Biochemist: The target is the SH2 domain of Src, the transforming tyrosine kinase of Rous sarcoma virus. Its sequence is: WYFGKITRRESERLLLNPENPRGTFLVRESETTKGAYCLSVSDFDNAKGLNVKHYKIRKLDSGGFYITSRTQFSSLQQLVAYYSKHADGLCHRLTNVC

The starting antibody Fv, its heavy (HC) and light (LC) chains each numbered sequentially, is: VH: EVQLQQSGPELVQPGASVKISCKTSGYNFLIFRIHWVKQSHGKSLEWIGGINPKKGKPSYKQSFKDKATLTVDKSSSTAYMELNSLTSEDSAVYYCATLQYVYWGQGTLVTVSA VL: DILLTQSPAILSVSPGERVSFSCRASQSVYTQLHWFQQRINGSPRLLIEYANYLDSGIPSRFSGSGSGTDFTLTINSVESEDIADYYCQQNAKKSRTFGSGTKLEIK

Predicted starting complex, target first:
């Protein structure tokens, strides 16, 4: 699920694919914040159709990762595992690797 | 530089099969779907199908489901389309495309003659 | 399948004129509508993606608008190099479709 240095636009091209069920996702480097990552997730609703939501993954100096500061993880792998079971403020739980 | 190089023109008999190749370079082959498009002479473009190169999973337009077979060879970064049971209606130029149609191959002319 | 109807089939204009191409979908494609140019003996070339985003390297005289079922491609000042066929295409459904095309001719 880690796609490295792909752009926000490239992530949208990958995720805005009608074969993708809701919650299809990837992790990429942040374009704007050095050392940060982005979680990009596909969603669908009757108003927008297929759409993409982007969530910044921040890294603590202590080595942790989080999208919201109250829910922190020791690795990106743990973050993905958590959000695969809990939407918890995301547009959908993570379902399919992109 | 992204390139999609298709195999050369095919002149074939009715009832035969043809396999067209689309060799890619200049990008990560496994990331983006490969799409195939038919264009009959003087007519519009028609989507045939696409394939996820990492999973090897194709999807097809219903009208091409029994006509076309899409595969990939990951080791050579090459996509293939096989057309079976050819008729004169299959005579067309066939294109491959990737990165959501940003890059296209040069086209492969298939001519089915009696 | 979603039918994309392009009109007119042929546009004949003078250099420097503003021209608009129409694409209408049989059901909503939201903003999942893309525009392509195809010159004689050429491969299709992406102009506009997602209704109104100009692809890299495409001249700024091209623009797109619309959502849902009605879409427009516009060239604000036609040049001789713009002689081509123009197609719309939708990715809203698994079965992608292209429009019937509009041929641009220069008088």
């Amino acid at each position: 699920w880690y796609f490295g240095k792909i752009t926000r636009r490239e992530s949208e091209r990958l995720l805005l694919n009608p074969e993708n069920p809701r919650g299809t996702f990837l992790v990429r480097e942040s374009e704007t914040t050095k050392g940060a990552y982005c979680l990009s997730v596909s969603d669908f609703d009757n108003a927008k159709g297929l759409n993409v939501k982007h969530y910044k993954i921040r890294k603590l100096d202590s080595g942790g990762f989080y999208i919201t500061s109250r829910t922190q993880f020791s690795s990106l792998q743990q973050l993905v595992a958590y959000y695969s079971k809990h939407a918890d403020g995301l547009c959908h739980r993570l379902t399919n690797v992109c | 530089e992204v390139q999609l190089q298709q195999s050369g023109p095919e002149l074939v008999q009715p009832g035969a099969s043809v396999k067209i190749s689309c060799k890619t370079s200049g990008y990560n082959f496994l990331i983006f779907r490969i799409h195939w498009v038919k264009q009959s002479h003087g007519k519009s473009l028609e989507w045939i199908g696409g394939i996820n190169p990492k999973k090897g999973k194709p999807s097809y337009k219903q009208s091409f489901k029994d006509k076309a077979t899409l595969t990939v060879d990951k080791s050579s970064s090459t996509a293939y389309m096989e057309l079976n049971s050819l008729t004169s209606e299959d005579s067309a130029v066939y294109y491959c495309a990737t990165l959501q149609y940003v890059y296209w191959g040069q086209g492969t002319l298939v001519t089915v003659s009696a | 399948d979603i039918l994309l109807t392009q009109s007119p089939a042929i546009l004949s204009v003078s250099p420097g004129e503003r021209v608009s191409f129409s694409c209408r979908a049989s059901q909503s494609v939201y903003t999942q509508l893309h525009w392509f140019q195809q010159r004689i003996n050429g491969s299709p070339r992406l102009l506009i993606e997602y209704a109104n985003y100009l692809d890299s390297g495409i001249p700024s005289r091209f623009s797109g608008s619309g959502s849902g079922t009605d879409f427009t491609l516009t060239i604000n000042s036609v040049e001789s190099e713009d002689i081509a066929d123009y197609y719309c295409q939708q990715n809203a459904k698994k079965s992608r479709t292209f429009g019937s095309g509009t041929k641009l001719e220069i008088k």

What is the site like?

Structural biologist: It spans the target's helical Arg9 to Leu16, the Asn17 to Glu19 loop, nearby Phe3, and Phe44 to Leu50. All structures and binding effects here are computed judgements, not measurements.

Biochemist: LC Tyr30, in CDR-L1, rests on target Ala47, Lys48 and Gly49, while LC Lys93 grazes target Pro18. Would you expect LC Tyr30→Phe + Lys93→Ser to destabilise the complex?

Structural biologist: Yes, it is predicted to be greatly destabilised. No reliable binding pose emerges, and neither edit can be blamed individually.

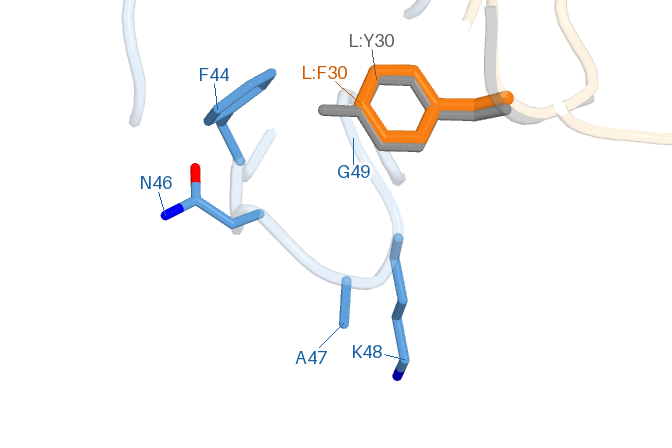
LC Tyr30→Phe beside target Ala47, Lys48 and Gly49, with old side chains gray, new ones orange and the target blue. Throughout, dashed lines are the polar contacts of just the one model drawn; a bond that most other predictions lack is treated as absent in the text.

Biochemist: Is LC Tyr30→Arg alone, against that same patch, likely to make the binder stickier?

Structural biologist: No, likely far less sticky, again without a trustworthy pose. A flexible, charged chain may be a poor substitute for a flat ring on this small turn.

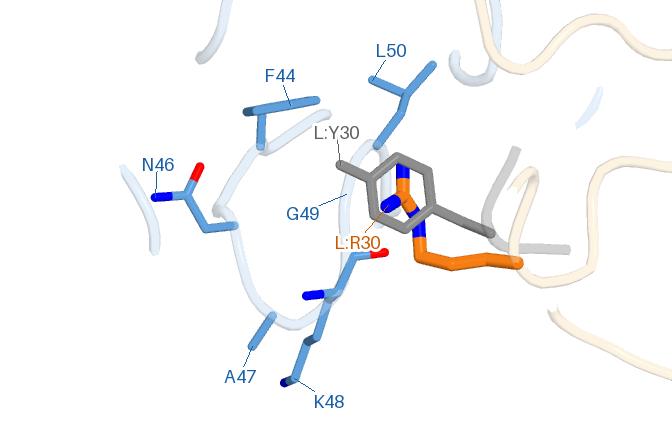
LC Tyr30→Arg with target Ala47 to Leu50.

Biochemist: In CDR-H1, HC Ile31 packs against target Phe3 and Leu14, and HC Arg33 salt-bridges target Glu19. Is HC Ile31→Val + Arg33→Tyr worth it?

Structural biologist: Not for binding; little change is expected. Valine keeps both hydrophobic contacts and tyrosine still leans on Glu19, so that salt bridge looks dispensable.

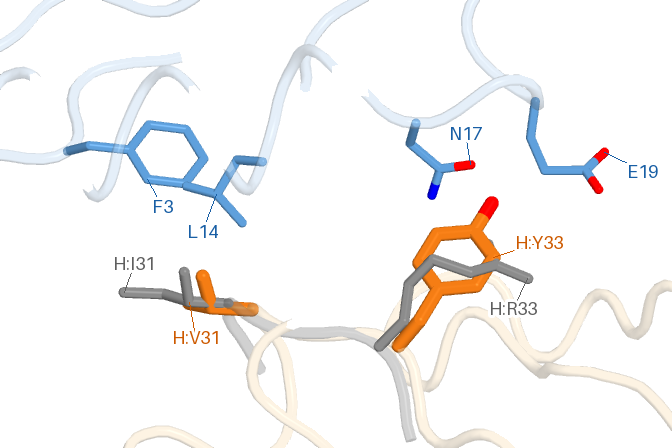
HC Ile31→Val + Arg33→Tyr with target Phe3, Leu14 and Glu19.

Biochemist: In CDR-L2, LC Tyr50 lies against target Leu16, and LC Tyr53 against target Arg9. Say whether LC Tyr50→His + Tyr53→Asp raises binding.

Structural biologist: It doesn't; predicted binding is about flat. Histidine still covers Leu16, but aspartate only brushes Arg9, and LC Glu49 stops packing against that arginine. Neither tyrosine seems essential.

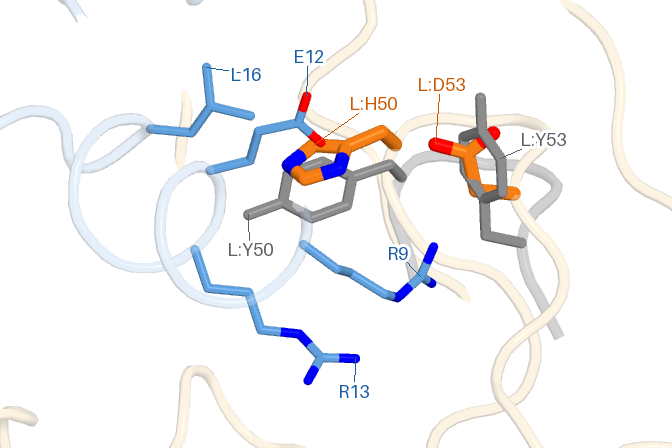
LC Tyr50→His + Tyr53→Asp with target Arg9 and Leu16.

Biochemist: HC Ser59 hydrogen-bonds to target Glu19. Any binding benefit from HC Ser59→Glu + LC Tyr50→Asn, which also replaces the ring on target Leu16?

Structural biologist: No predicted benefit, no real harm. Both new residues hardly reach those partners, and hydrogen bonds vanish from HC Gln100 to the target's Arg13 backbone and from LC Arg96 to target Asn17. The contacts don't explain this tolerance.

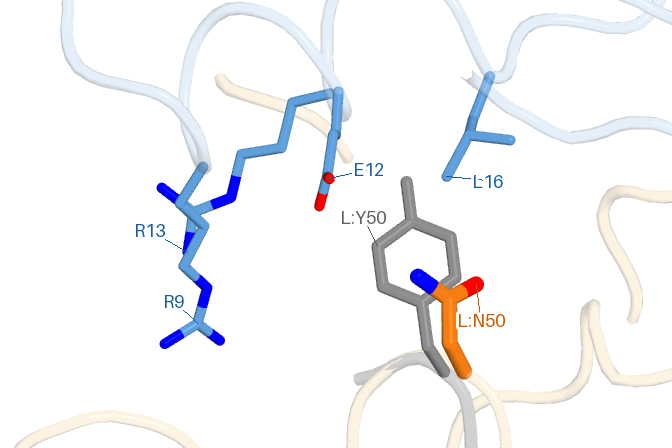
LC Tyr50→Asn with target Arg13 and Leu16.

Biochemist: Should HC Ile31→Val + LC Tyr30→Arg be avoided? The old residues touch target Phe3 and Leu14, and target Ala47 to Gly49, respectively.

Structural biologist: Yes, predicted binding drops sharply, with no dependable pose. The arginine does that alone too, making it the likely cause.

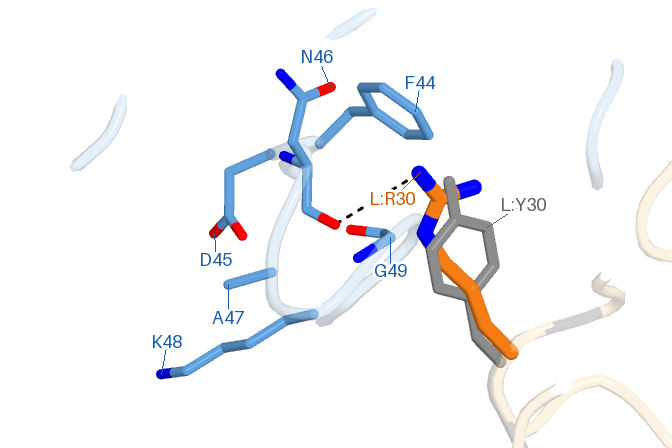
LC Tyr30→Arg with target Phe44 to Gly49.

Biochemist: HC Leu99, in CDR-H3, has no consistent target contact. Would you expect HC Leu99→Ile to destabilise the complex?

Structural biologist: No, the complex is likely stabilised, and this design becomes the incumbent. Isoleucine just grazes target Arg13, and HC Gln100 loses its hydrogen bond there. Contacts don't explain the gain; perhaps the branched side chain steadies the loop.

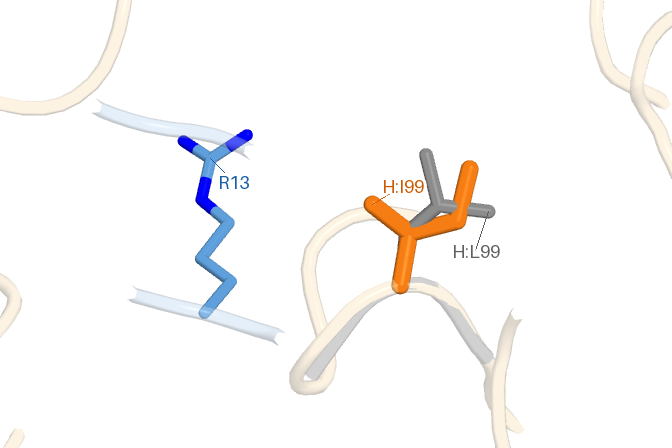
HC Leu99→Ile near target Arg13.

Biochemist: Take the residues on target Phe3 and Leu14 and on the target's Ala47 turn again. Is HC Ile31→Leu + LC Tyr30→Asp likely to make the binder stickier?

Structural biologist: No, likely far less sticky, and the pose is uncertain. Losing the ring is the natural suspect, though the leucine's effect isn't isolated.

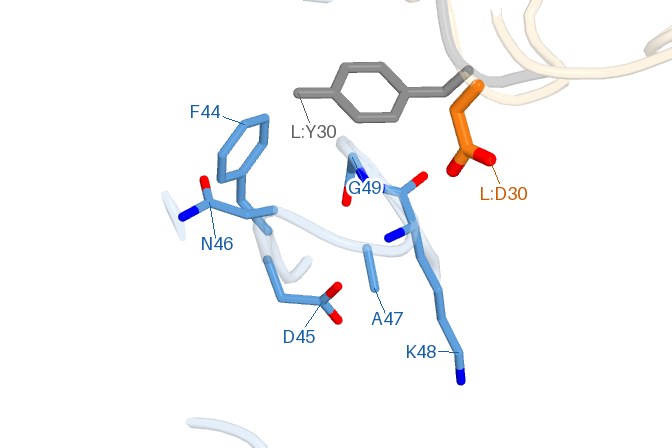
LC Tyr30→Asp, laid onto the earlier design's pose, with target Phe44 to Gly49.

Biochemist: LC Gln32 brushes target Leu16 and Leu50, and LC Lys94, in CDR-L3, packs against target Pro18 and Glu19. Is LC Gln32→His + Lys94→Val worth it?

Structural biologist: Probably, yes. A gain is predicted, and both edits join the incumbent. Histidine packs against Leu50 and hydrogen-bonds to its backbone, while valine keeps the lysine's contacts. A ring offering both packing and a polar nitrogen plausibly helps, but the edits share the credit.

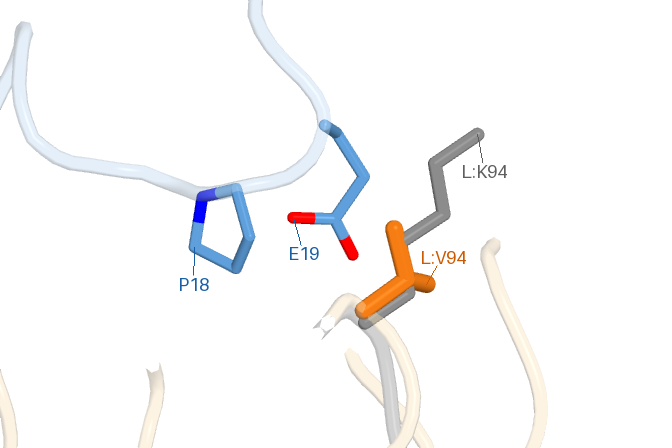
LC Lys94→Val with target Pro18 and Glu19.

Biochemist: HC Asn52 makes no lasting target contact, and LC Tyr53 now only skims target Arg9. Say whether HC Asn52→Lys + LC Tyr53→Arg raises binding.

Structural biologist: It does in the prediction, so both are carried forward. Arginine salt-bridges target Glu12, and lysine grazes target Val97 and Cys98. The LC Leu54 backbone hydrogen-bonds to Arg9, and HC Gln100 regains its bond to the target's Arg13 backbone. Charge pairing may contribute, though neither edit is isolated.

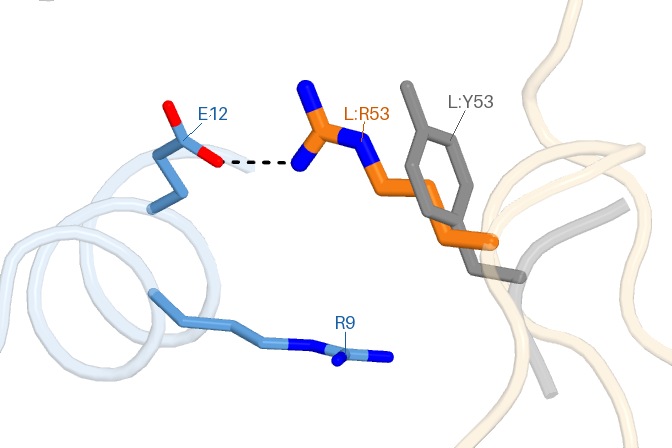
LC Tyr53→Arg with target Arg9 and Glu12.

Biochemist: LC Asp55 salt-bridges target Arg13, and LC Val94 sits on target Pro18 and Glu19. Any binding benefit from LC Asp55→Gly + Val94→Thr?

Structural biologist: Neither benefit nor harm is predicted. Glycine gives up the bridge, barely reaching target Arg9, and threonine packs only against Glu19. LC Glu49, which also pairs with Arg13, may suffice.

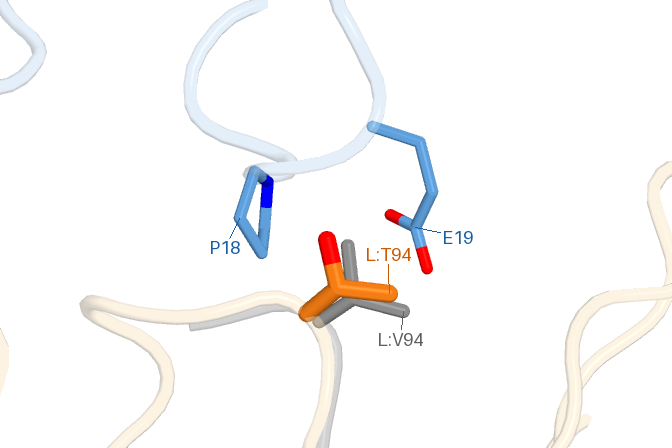
LC Val94→Thr with target Pro18 and Glu19.

Biochemist: LC Lys93 makes only glancing contact with target Pro18. Should LC Lys93→His be avoided?

Structural biologist: Not necessarily; it's predicted to be neutral. Histidine touches Pro18 just as lightly, suggesting a peripheral position.

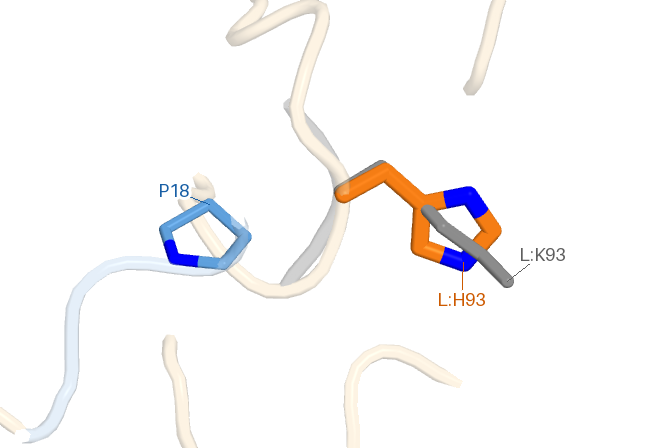
LC Lys93→His near target Pro18.

Biochemist: Would you expect LC Tyr30→Leu, replacing the ring on target Ala47, Lys48 and Gly49, to destabilise the complex?

Structural biologist: Yes, it is likely greatly destabilised. Leucine keeps Ala47 and Lys48 but misses Gly49, and HC Gln100 loses its bond to the target's Arg13 backbone. Hydrophobicity alone seems insufficient. Since the phenylalanine design also suffers, tyrosine's hydroxyl may matter alongside its ring, though that design carries a second edit.

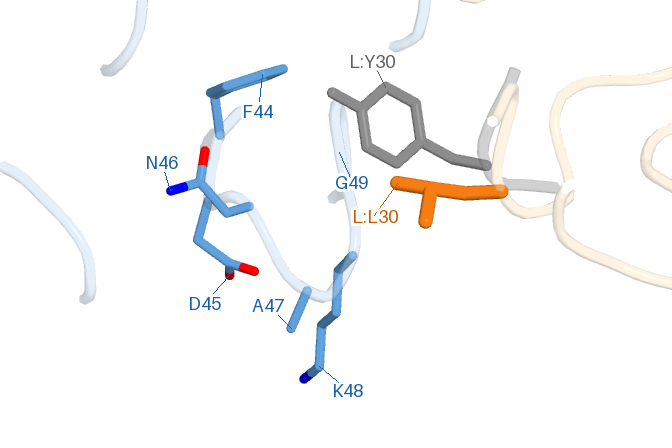
LC Tyr30→Leu with target Ala47, Lys48 and Gly49.

Biochemist: HC Phe32 packs against target Leu14, and HC Arg33 still pairs with target Glu19. Is HC Phe32→Gln + Arg33→Tyr likely to make the binder stickier?

Structural biologist: Yes, likely stickier, giving a new incumbent. Glutamine hardly touches Leu14, but tyrosine spans target Asn17 and Glu19, and HC Gln100 takes over from LC Arg96 in hydrogen-bonding Asn17. The fit around that loop may improve. Tyrosine appears in an earlier neutral pair, so I can't credit it alone.

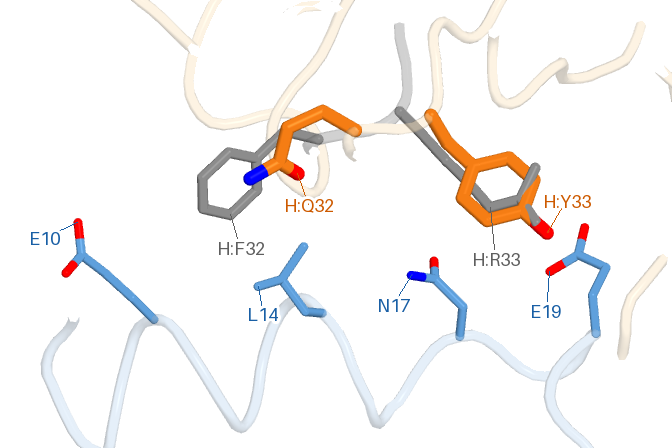
HC Phe32→Gln + Arg33→Tyr with target Leu14, Asn17 and Glu19.

Biochemist: I'm thinking about LC Asp55→Leu, at the salt bridge to target Arg13. Worth it?

Structural biologist: Not for binding; no real change is expected. Leucine skims target Arg9 and Arg13, while HC Val102 now packs against Arg13. As with glycine, the bridge looks optional.

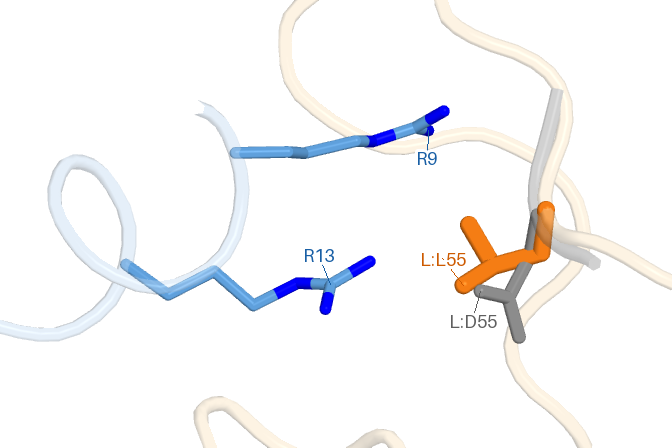
LC Asp55→Leu with target Arg9 and Arg13.

Biochemist: LC Asn91 lightly touches target Leu16 and Pro18. Say whether LC Asn91→Val raises binding.

Structural biologist: It doesn't; modelled binding is about level. Valine only grazes Pro18, probably too little contact for its hydrophobicity to count.

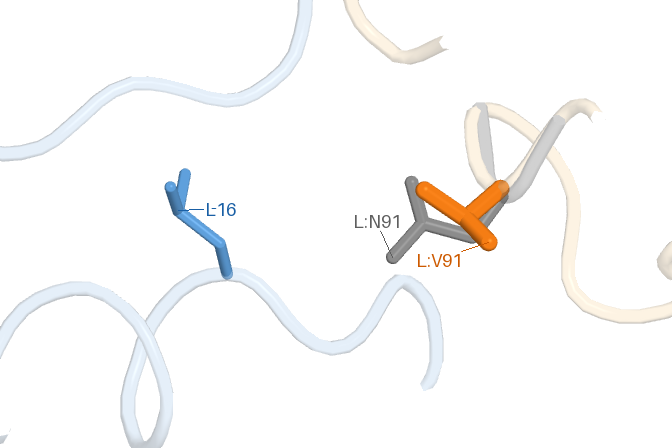
LC Asn91→Val near target Leu16.

Biochemist: HC Tyr33 covers target Asn17 and Glu19, and HC Ile99 brushes target Arg13. Any binding benefit from HC Tyr33→Gly + Ile99→Met?

Structural biologist: None. It's a predicted liability. Glycine holds no contact, methionine barely reaches Asn17, and the Asn17 hydrogen bond passes from HC Gln100 back to LC Arg96. HC Gln32 gains packing on target Leu14. Losing the ring probably hurts, but methionine may too.

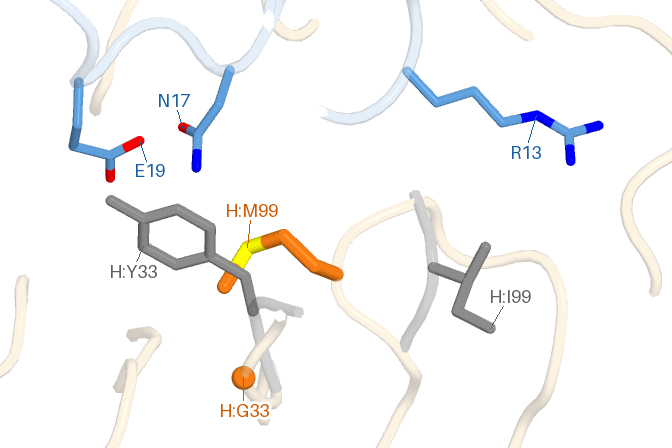
HC Tyr33→Gly + Ile99→Met with target Arg13, Asn17 and Glu19.

Biochemist: Which design is best overall?

Structural biologist: The incumbent, with HC Phe32→Gln + Arg33→Tyr + Asn52→Lys + Leu99→Ile and LC Gln32→His + Tyr53→Arg + Lys94→Val. It is predicted to bind far better than the start, with a confidently modelled interface. Its sequence is: VH: EVQLQQSGPELVQPGASVKISCKTSGYNFLIQYIHWVKQSHGKSLEWIGGIKPKKGKPSYKQSFKDKATLTVDKSSSTAYMELNSLTSEDSAVYYCATIQYVYWGQGTLVTVSA VL: DILLTQSPAILSVSPGERVSFSCRASQSVYTHLHWFQQRINGSPRLLIEYANRLDSGIPSRFSGSGSGTDFTLTINSVESEDIADYYCQQNAKVSRTFGSGTKLEIK

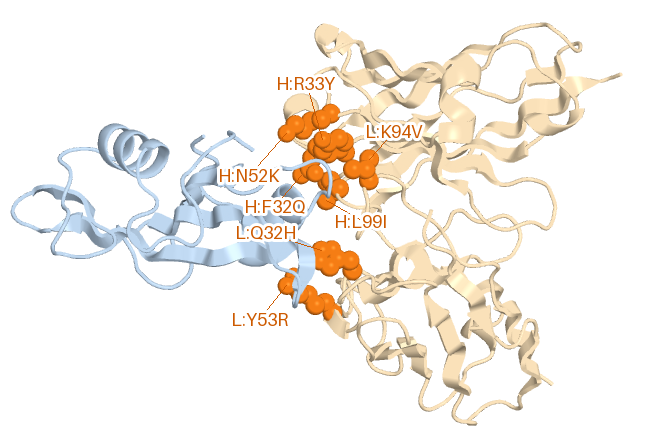
The final complex, target pale blue and binder pale orange, with side chains that differ from the start as orange spheres.

Biochemist: So what does this target want?

Structural biologist: Above all, the predictions favor tyrosine at LC 30, against target Ala47 to Gly49. They favor isoleucine at HC 99 and, as parts of paired edits, histidine at LC 32 for target Leu50, arginine at LC 53 for target Glu12, and tyrosine at HC 33 for target Asn17 and Glu19.

The favored interface also keeps a branched hydrophobic residue at HC 31 on target Phe3 and Leu14. Acidic LC Glu49 meets target Arg9 and Arg13, basic LC Arg96 meets target Glu19, and polar HC Gln100 bonds to target Arg13 and Asn17, though no design edits these three. LC 50, 55, 91 and 93 look tolerant. The predictions argue against combining glycine at HC 33 with methionine at HC 99, and most strongly against replacing LC Tyr30.